The target is a helix-turn-helix DNA binding domain protein: MHLPGTPGPTLIDIYSALTLEERDALVPHLIGDTSADWLASILRIHGHDVSATTIRTYRRSLRQEGGSSERAA

The starting antibody Fv, numbered sequentially along each chain: VH: QVQLVQSGAEVKKPGASVKVSCKASGYTFTNSAIHWVRQAPGQGLEWMGRINPKRGTPKYAPRLQDRVTMTRDTSTSTVYMELSSLRSEDTAVYYCARWSLTGIDYWGQGTTVTVSS VL: DVVMTQSPLSLPVTLGQPASISCKSSQSHSESDARLTLNWFQQRPGQSPRRLIYWVSNRASGVPDRFSGSGSGTDFTLKISRVEAEDVGVYYCMQAFQDLVTFGQGTRLEIK

This is the structural model for those sequences.
């Protein structure tokens, strides 16, 4: 399983270090509405230095790509 | 395969100390914390603490923090739990367990510690 | 200071019938997503615990699909759709909160 969209280098590095089971568990929460502060805290406890802002930025990029079929006027 | 292999059973007298080892294999040792959980005969599970093997920093259950010490040796992929000032109430099976991102996913086989006169 | 309360503590079940085990968290209102560390374990007689469910509802590898987990807020449930003889044992819920781990008291499942 790959991270959807265009994740930044921090999330790519974290994802690369996870097992398949951990990736399967994380991705739905990463792209969903689970608290970014909570996810960052869990990842940091596991030794992955990441901010909630990094997660929110990634989520914002996914929403823009998913809805970006709107044409610029 | 992830494996957590613990040291053998111990019989101790009150006031002594016990040190239980847990050797990890089948994964990158520094990627997951190791937790210790004990179970007295006929009773439920009691969390004792955990150690972050990358930094070697422990966190202990408040009830045990004055008697428990957890350490690790990254060169042998082994964690240790030492419980001092043993009492008969410390008689239990002691488990090490790997804490992955998703919580505890693997348990050691358990180490029986018996504290008796 | 989280307390995990399981009910029932003893659960006699007829083979082939469903079983349901409740786990309630006393967590403070400020930690709404802490429940995502909610795990269920099975301990068969004389064995180490084994993981059944992680993060509320995800079945661990090798766990039969008759086991399912659900819940939200402070209330969580483990269900077994059809109890089999090998399901005898004690079931524990577990949650992490502020880097401390708490287990429920356990529910003993027996075939009646």
């Amino acid at each position: 399983m790959h991270l959807p969209g265009t994740p930044g280098p921090t999330l790519i590095d974290i994802y690369s270090a996870l097992t398949l089971e951990e990736r399967d568990a994380l991705v739905p929460h990463l792209i969903g509405d689970t608290s970014a502060d909570w996810l960052a805290s869990i990842l940091r406890i596991h030794g992955h230095d990441v901010s909630a802002t990094t997660i929110r930025t990634y989520r914002r990029s996914l929403r823009q790509e998913g809805g970006s079929s709107e044409r610029a006027a | 395969q992830v494996q957590l292999v613990q040291s053998g059973a111990e019989v101790k007298k009150p006031g002594a100390s016990v040190k239980v080892s847990c050797k990890a294999s089948g994964y990158t040792f520094t990627n997951s914390a190791i937790h210790w959980v004990r179970q007295a005969p006929g009773q439920g599970l009691e969390w004792m603490g955990r150690i972050n093997p990358k930094r070697g920093t422990p966190k202990y259950a408040p009830r045990l923090q004055d008697r428990v010490t957890m350490t690790r040796d990254t060169s042998t992929s082994t964690v240790y739990m030492e419980l001092s000032s043993l009492r008969s109430e410390d008689t239990a099976v002691y488990y090490c367990a790997r804490w992955s991102l998703t919580g505890i996913d693997y348990w050691g086989q358990g180490t029986t510690v018996t504290v008796s006169s | 200071d989280v307390v995990m309360t399981q009910s029932p503590l003893s659960l006699p079940v007829t083979l082939g019938q469903p079983a349901s085990i409740s786990c309630k968290s006393s967590q403070s209102h400020s930690e709404s997503d802490a429940r995502l560390t909610l795990n269920w374990f099975q301990q068969r007689p004389g064995q180490s615990p084994r993981r059944l469910i992680y993060w509320v509802s995800n079945r661990a590898s090798g766990v039969p699909d008759r086991f399912s987990g659900s819940g939200s807020g402070t209330d969580f449930t483990l269900k077994i759709s059809r109890v089999e003889a090998e399901d005898v044992g004690v079931y524990y819920c577990m949650q992490a909160f502020q880097d401390l781990v708490t287990f429920g008291q356990g529910t003993r499942l027996e075939i009646k």

All structures and binding effects here are computed predictions, not measurements.

VL T37, in CDR-L1, rests against target W38. Does the VL T37I variant gain or lose affinity?

Prediction: Neither; affinity is about unchanged. Isoleucine keeps that contact and also reaches target I42, while VH R55 meets target D49. The added hydrophobic contact brings no clear benefit, and the starting design remains the parent.

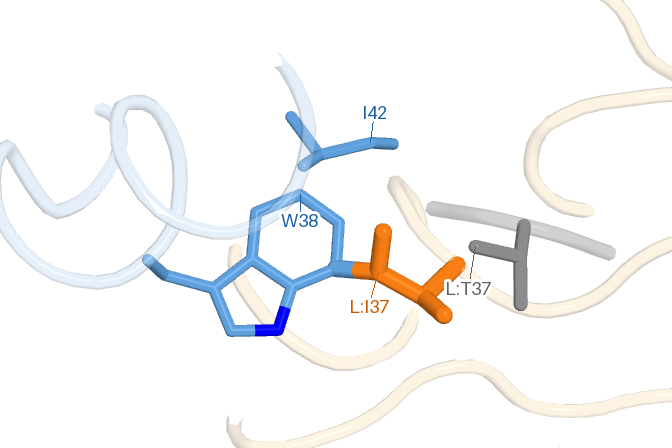
VL T37I beside target W38 and I42, with the old side chain gray, the new one orange and target residues blue. Here and below, any dashes link polar atoms that lie close in one sampled model; only those that persist from model to model count as bonds in the text.

VL D99, in CDR-L3, only grazes target I45. Does the VL D99N variant hold onto the target as well as the parent?

Prediction: Yes, about as well. Asparagine grazes the same residue, and VL W55 picks up target L26. The negative charge seems dispensable in this parent, which is retained.

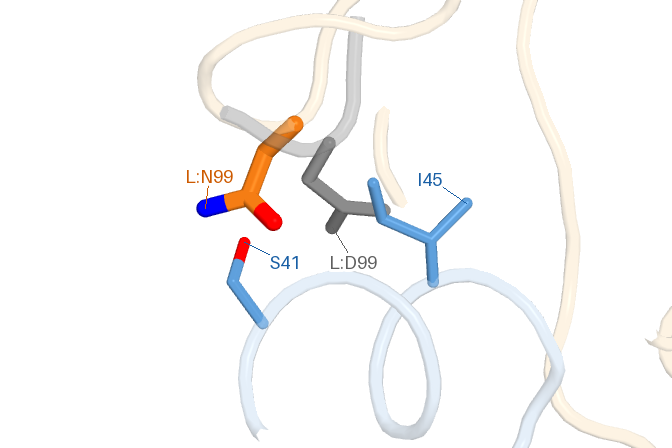
VL D99N near target S41 and I45, with the parent laid onto the new pose.

VL D33, in CDR-L1, touches target S35 and W38 and hydrogen-bonds to the serine's backbone. What is the net effect of VL D33E?

Prediction: A large gain in binding, and this variant becomes the parent. Glutamate keeps only the contact with target W38. Elsewhere, VH N52 gains a hydrogen bond to the target R44 backbone and VH T57 one to target D49, while some contacts disappear, including the salt bridge from VL R51 to target E21. The longer side chain may let the whole Fv settle differently, favoring CDR-H2.

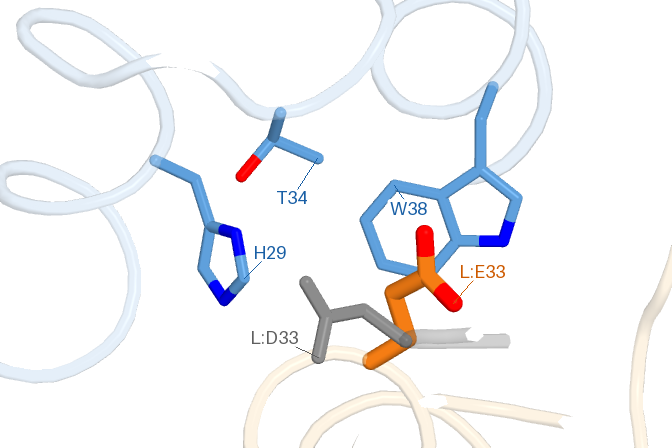
VL D33E near target H29, T34 and W38, with the parent laid onto the new pose.

VL S32, in CDR-L1, brushes target H29. Is the VL S32G variant better, worse or the same as the parent for binding?

Prediction: Worse, so serine stays. Glycine has no lasting target contact, VL E33 leaves target W38, and the newly formed CDR-H2 hydrogen bonds vanish, although VH R55 gains a salt bridge to target D49. Glycine's flexibility may unsettle the loop in this particular parent.

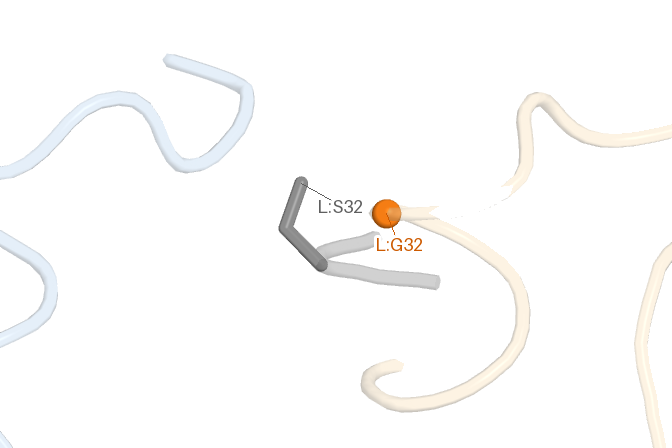
VL S32G, with the parent laid onto the new pose and no target residue close enough to draw.

VL F97, in CDR-L3, lightly touches target W38 and S41. Does VL F97P make the Fv a weaker binder?

Prediction: Yes, weaker, and the replacement is dropped. Proline makes no steady contact. Although CDR-H3 gains contacts, VH A33 and VH N52 lose hydrogen bonds to the backbones of target H46 and R44. Proline may reshape CDR-L3 enough to disturb the seating of both chains.

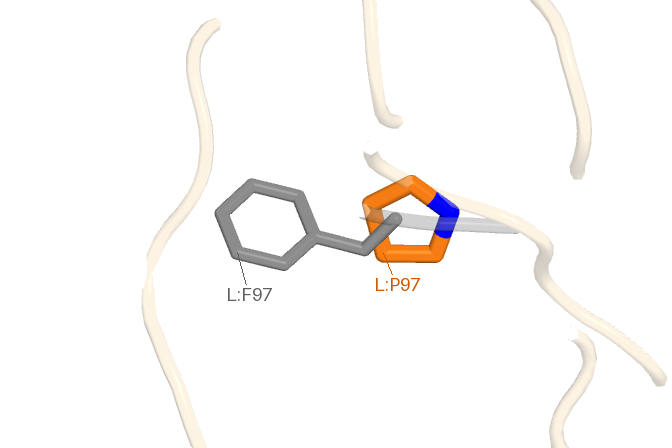
VL F97P, with the parent laid onto the new pose and no target residue near enough to show.

VL L100, in CDR-L3, skims target I45. Does the VL L100T variant gain or lose affinity?

Prediction: Neither, so the parent stands. Threonine skims the same residue, while VL D99 loses a backbone hydrogen bond to target S41. So marginal a contact probably makes little use of leucine's hydrophobic bulk.

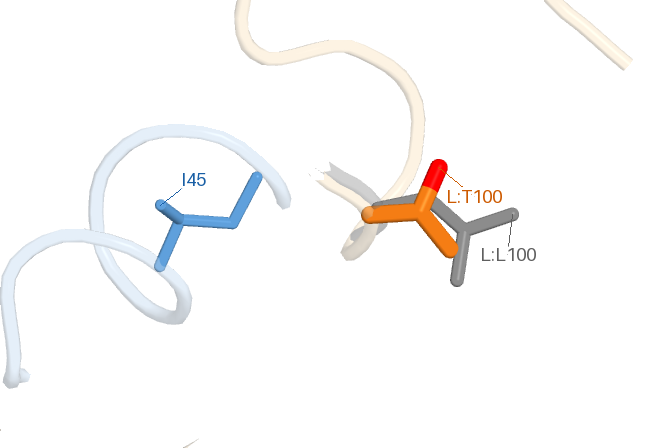
VL L100T beside target I45.

VH G103, in CDR-H3, has no consistent contact with the target. Does the VH G103L variant hold on as well as before?

Prediction: Yes, about as well. Leucine lies against target T19 and E21, and VH L101 reaches target L18. Its polar partners may offer the new leucine little reward, and it is not carried forward.

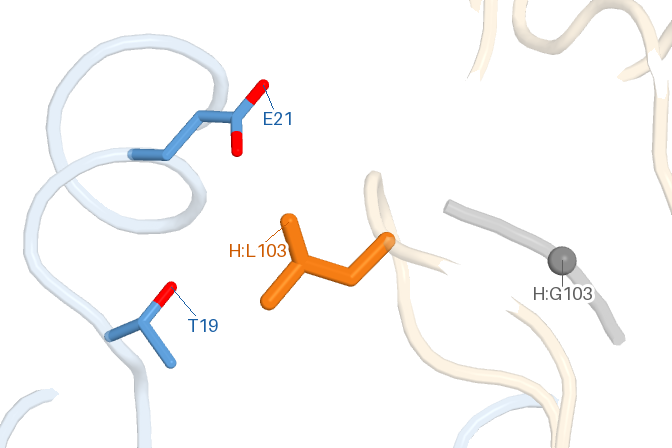
VH G103L beside target T19 and E21, with the parent laid onto the new pose.

VL S32 sits just within reach of target H29. What is the net effect on binding of VL S32K?

Prediction: No net effect, and the parent is kept. Lysine forms a backbone hydrogen bond to that histidine but no salt bridge, so its charge appears to go unused.

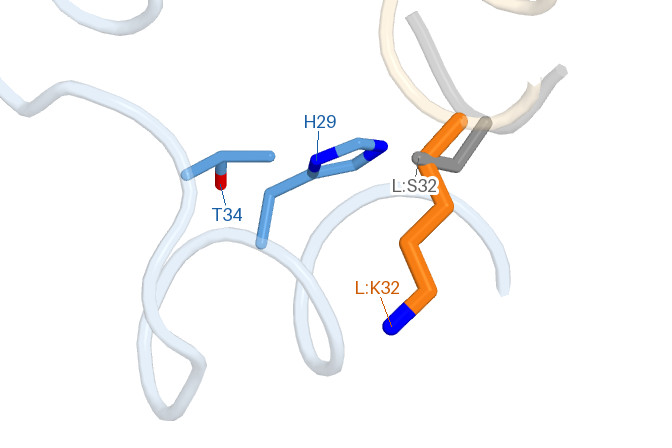
VL S32K near target H29 and T34.

VH N52, in CDR-H2, lies against target G47 and hydrogen-bonds to target D49 and the target R44 backbone. VH S100, in CDR-H3, bonds through its backbone to target H46. Is VH N52L + VH S100Q better, worse or the same for binding?

Prediction: Worse, and neither replacement is kept. Glutamine preserves the backbone bond. Leucine touches target G47 and D49 without hydrogen bonding, and VH A33, VH T57 and VL D99 also lose hydrogen bonds. The thinner polar network may be responsible, but the two replacements cannot be judged separately.

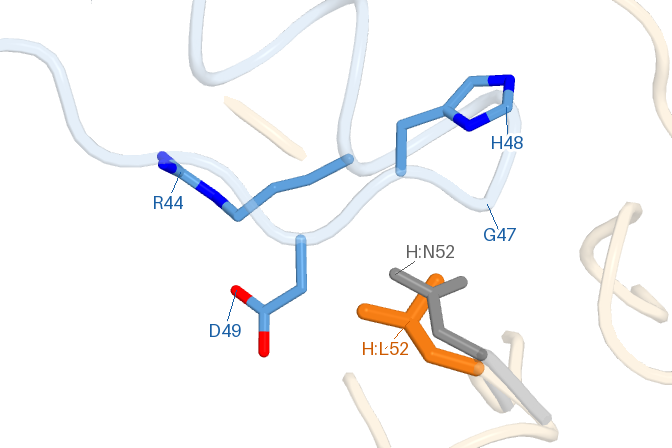
VH N52L near target R44, G47, H48 and D49.

VH N52 bridges target R44 and D49 in the parent. Does VH N52H alone weaken binding?

Prediction: Yes, greatly, so asparagine stays. Histidine trades those bonds for one to the target G47 backbone. VH A33 loses its bond to target H46 and VH T57 its bond to target D49, although VH R55 forms a salt bridge with that aspartate. The rigid ring may fit poorly against this target loop and displace its neighbors.

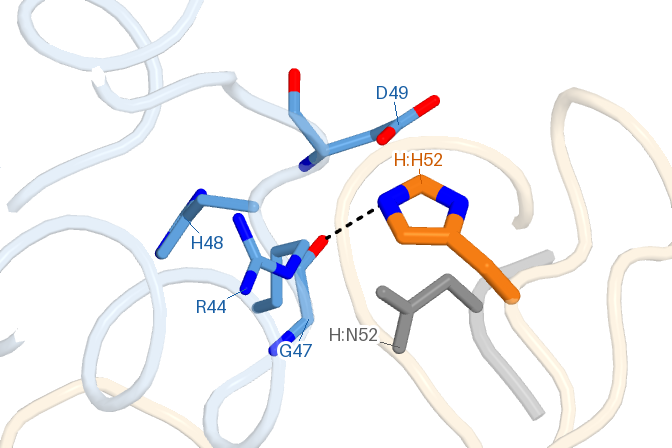
VH N52H near target R44, G47, H48 and D49.

VH S100 offers only its backbone bond to target H46, and VL A60, in CDR-L2, has no steady contact. Does VH S100R + VL A60D gain or lose affinity?

Prediction: It gains affinity, and both replacements enter the parent. Arginine forms a salt bridge with target E22, hydrogen-bonds to the target A17 backbone and leans on target H46. The aspartate stays clear of the target. Charge pairing is the likelier explanation, though neither replacement is tested alone.

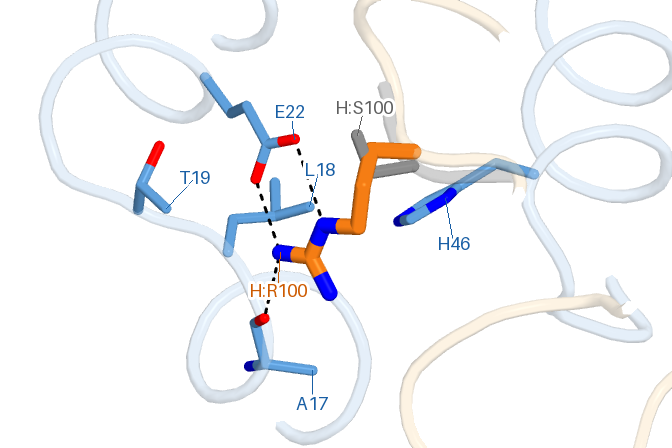
VH S100R among target A17, L18, T19, E22 and H46.

VH A33, in CDR-H1, shares a backbone-to-backbone hydrogen bond with target H46, and VL E33 rests on target W38. Does VH A33G + VL E33Q hold on as well as the parent?

Prediction: Yes, about as well, leaving the parent in place. Glycine loses the bond and only grazes target H46 and G47, while glutamine keeps the tryptophan contact. Length may matter more than charge at VL 33, although the paired replacement clouds that reading.

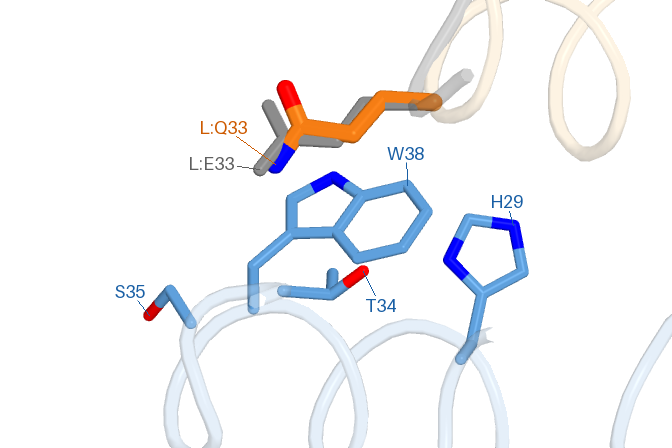
VL E33Q near target H29, T34, S35 and W38.

VH W99, in CDR-H3, presses against target I45 and H46 and bonds to the histidine through its backbone. What is the net effect of VH W99S?

Prediction: A net gain in binding, making this variant the parent. Serine touches target H46 and hydrogen-bonds to it through its side chain. VH A33 now rests on that histidine too, VH N52 bonds to the target G47 backbone, and VL E33 reaches target T34. A small polar residue probably lets the end of the target helix sit closer.

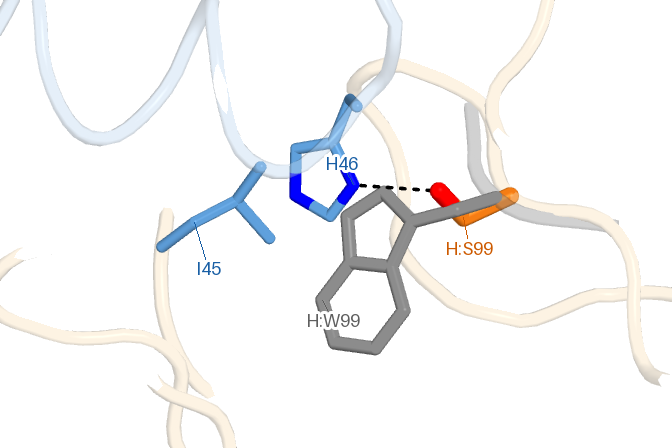
VH W99S beside target I45 and H46.

VL S32 now brushes target H29 and T34. Is VL S32G better, worse or the same as this parent for binding?

Prediction: About the same, and serine is retained. Glycine still grazes target H29, and other contacts hold. The replacement was unfavorable earlier, so the altered CDR-H3 may now help the interface tolerate a looser CDR-L1.

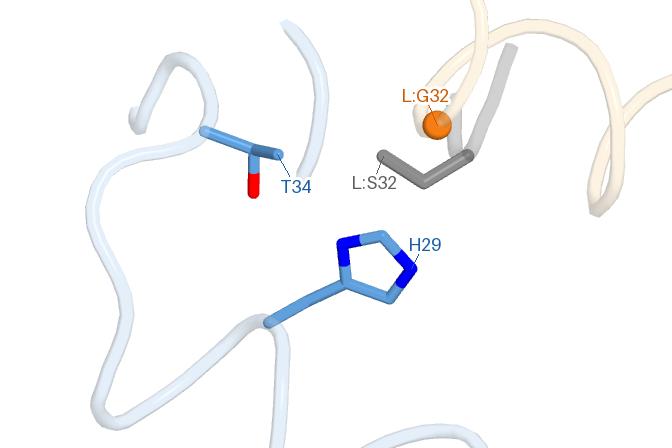
VL S32G near target H29 and T34.

In CDR-L1, VL S32 skims target H29 and T34, while VL L36 lies against target H29 and W38. Does VL S32L + VL L36I weaken binding?

Prediction: No, binding is essentially unchanged, as is the parent. The new leucine takes over target H29 and isoleucine keeps only target W38, while VL E33 lets go of target T34 and S35. The gains and losses seem to cancel.

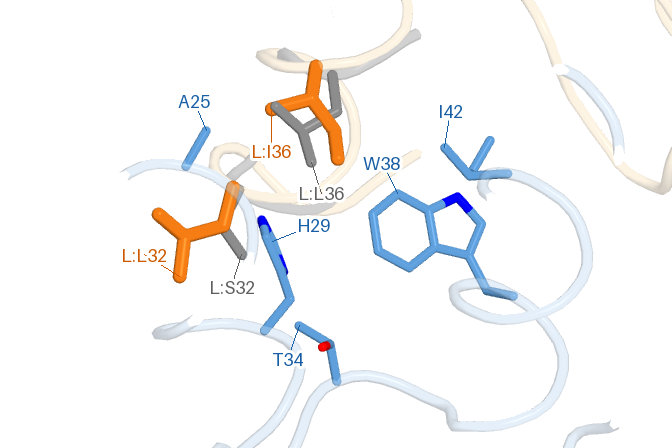
VL S32L + VL L36I near target A25, H29, T34, W38 and I42.

VH N52 now hydrogen-bonds to target D49 and the backbones of target R44 and G47. Does the VH N52I variant gain or lose affinity?

Prediction: Neither, and asparagine is kept. Isoleucine fits against the same residues without hydrogen bonds, while VH R50 takes up a bond to the target R44 backbone. Packing and that substitute bond may compensate, so a polar residue is not essential here in this parent.

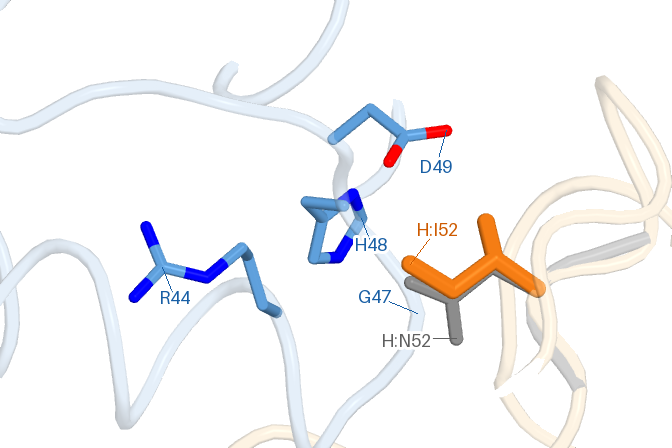
VH N52I near target R44, G47, H48 and D49.

VH S32, in CDR-H1, makes glancing contact with target H46 and G47. Does the VH S32T variant hold on as well as before?

Prediction: Yes, about as well, and it is not adopted. Threonine makes the same light contacts. VH A33 loses its backbone bond to target H46, apparently at little cost.

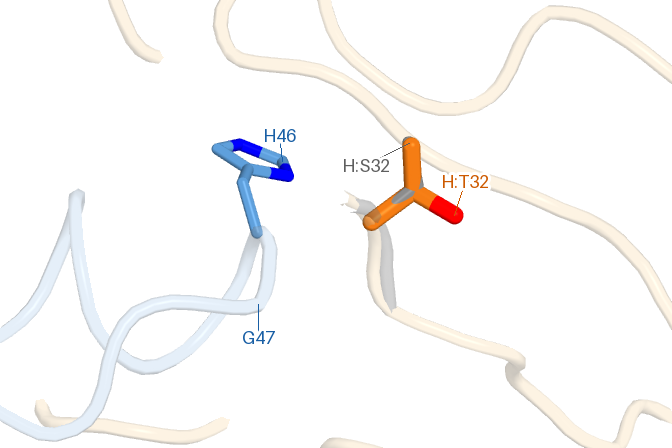
VH S32T beside target H46 and G47.

The best design overall carries VH W99S + VH S100R + VL D33E + VL A60D and is predicted to bind far better than the start, with a confidently modelled interface: VH: QVQLVQSGAEVKKPGASVKVSCKASGYTFTNSAIHWVRQAPGQGLEWMGRINPKRGTPKYAPRLQDRVTMTRDTSTSTVYMELSSLRSEDTAVYYCARSRLTGIDYWGQGTTVTVSS VL: DVVMTQSPLSLPVTLGQPASISCKSSQSHSESEARLTLNWFQQRPGQSPRRLIYWVSNRDSGVPDRFSGSGSGTDFTLKISRVEAEDVGVYYCMQAFQDLVTFGQGTRLEIK

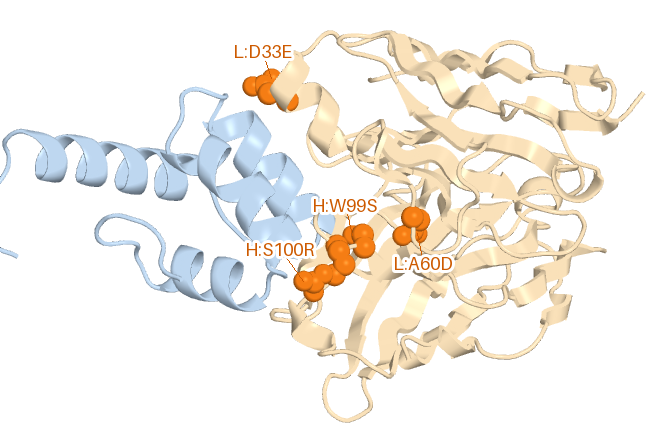
The final complex, with the target pale blue, the binder pale orange and side chains that differ from the start as orange spheres.

The predictions favor a binder that surrounds target I45 and H46 and the following loop with VH residues. They prefer a small hydrogen-bonding side chain to tryptophan at VH 99, facing target H46, and probably a long, positive one at VH 100, facing target E22, though arginine appears only alongside VL A60D. At VH 52, asparagine suits target R44, G47 and D49, with isoleucine tolerated in the final parent. On the VL side, positions 33 and 36 cover target W38: glutamate is much preferred to aspartate at VL 33, where glutamine may also serve, and VL 36 supplies an aliphatic side chain.

The predictions disfavor histidine at VH 52, the pair VH N52L + VH S100Q, proline at VL 97 and, before the CDR-H3 replacements, glycine at VL 32. Extra hydrophobic contact at VL 37 or VH 103 brings no expected gain.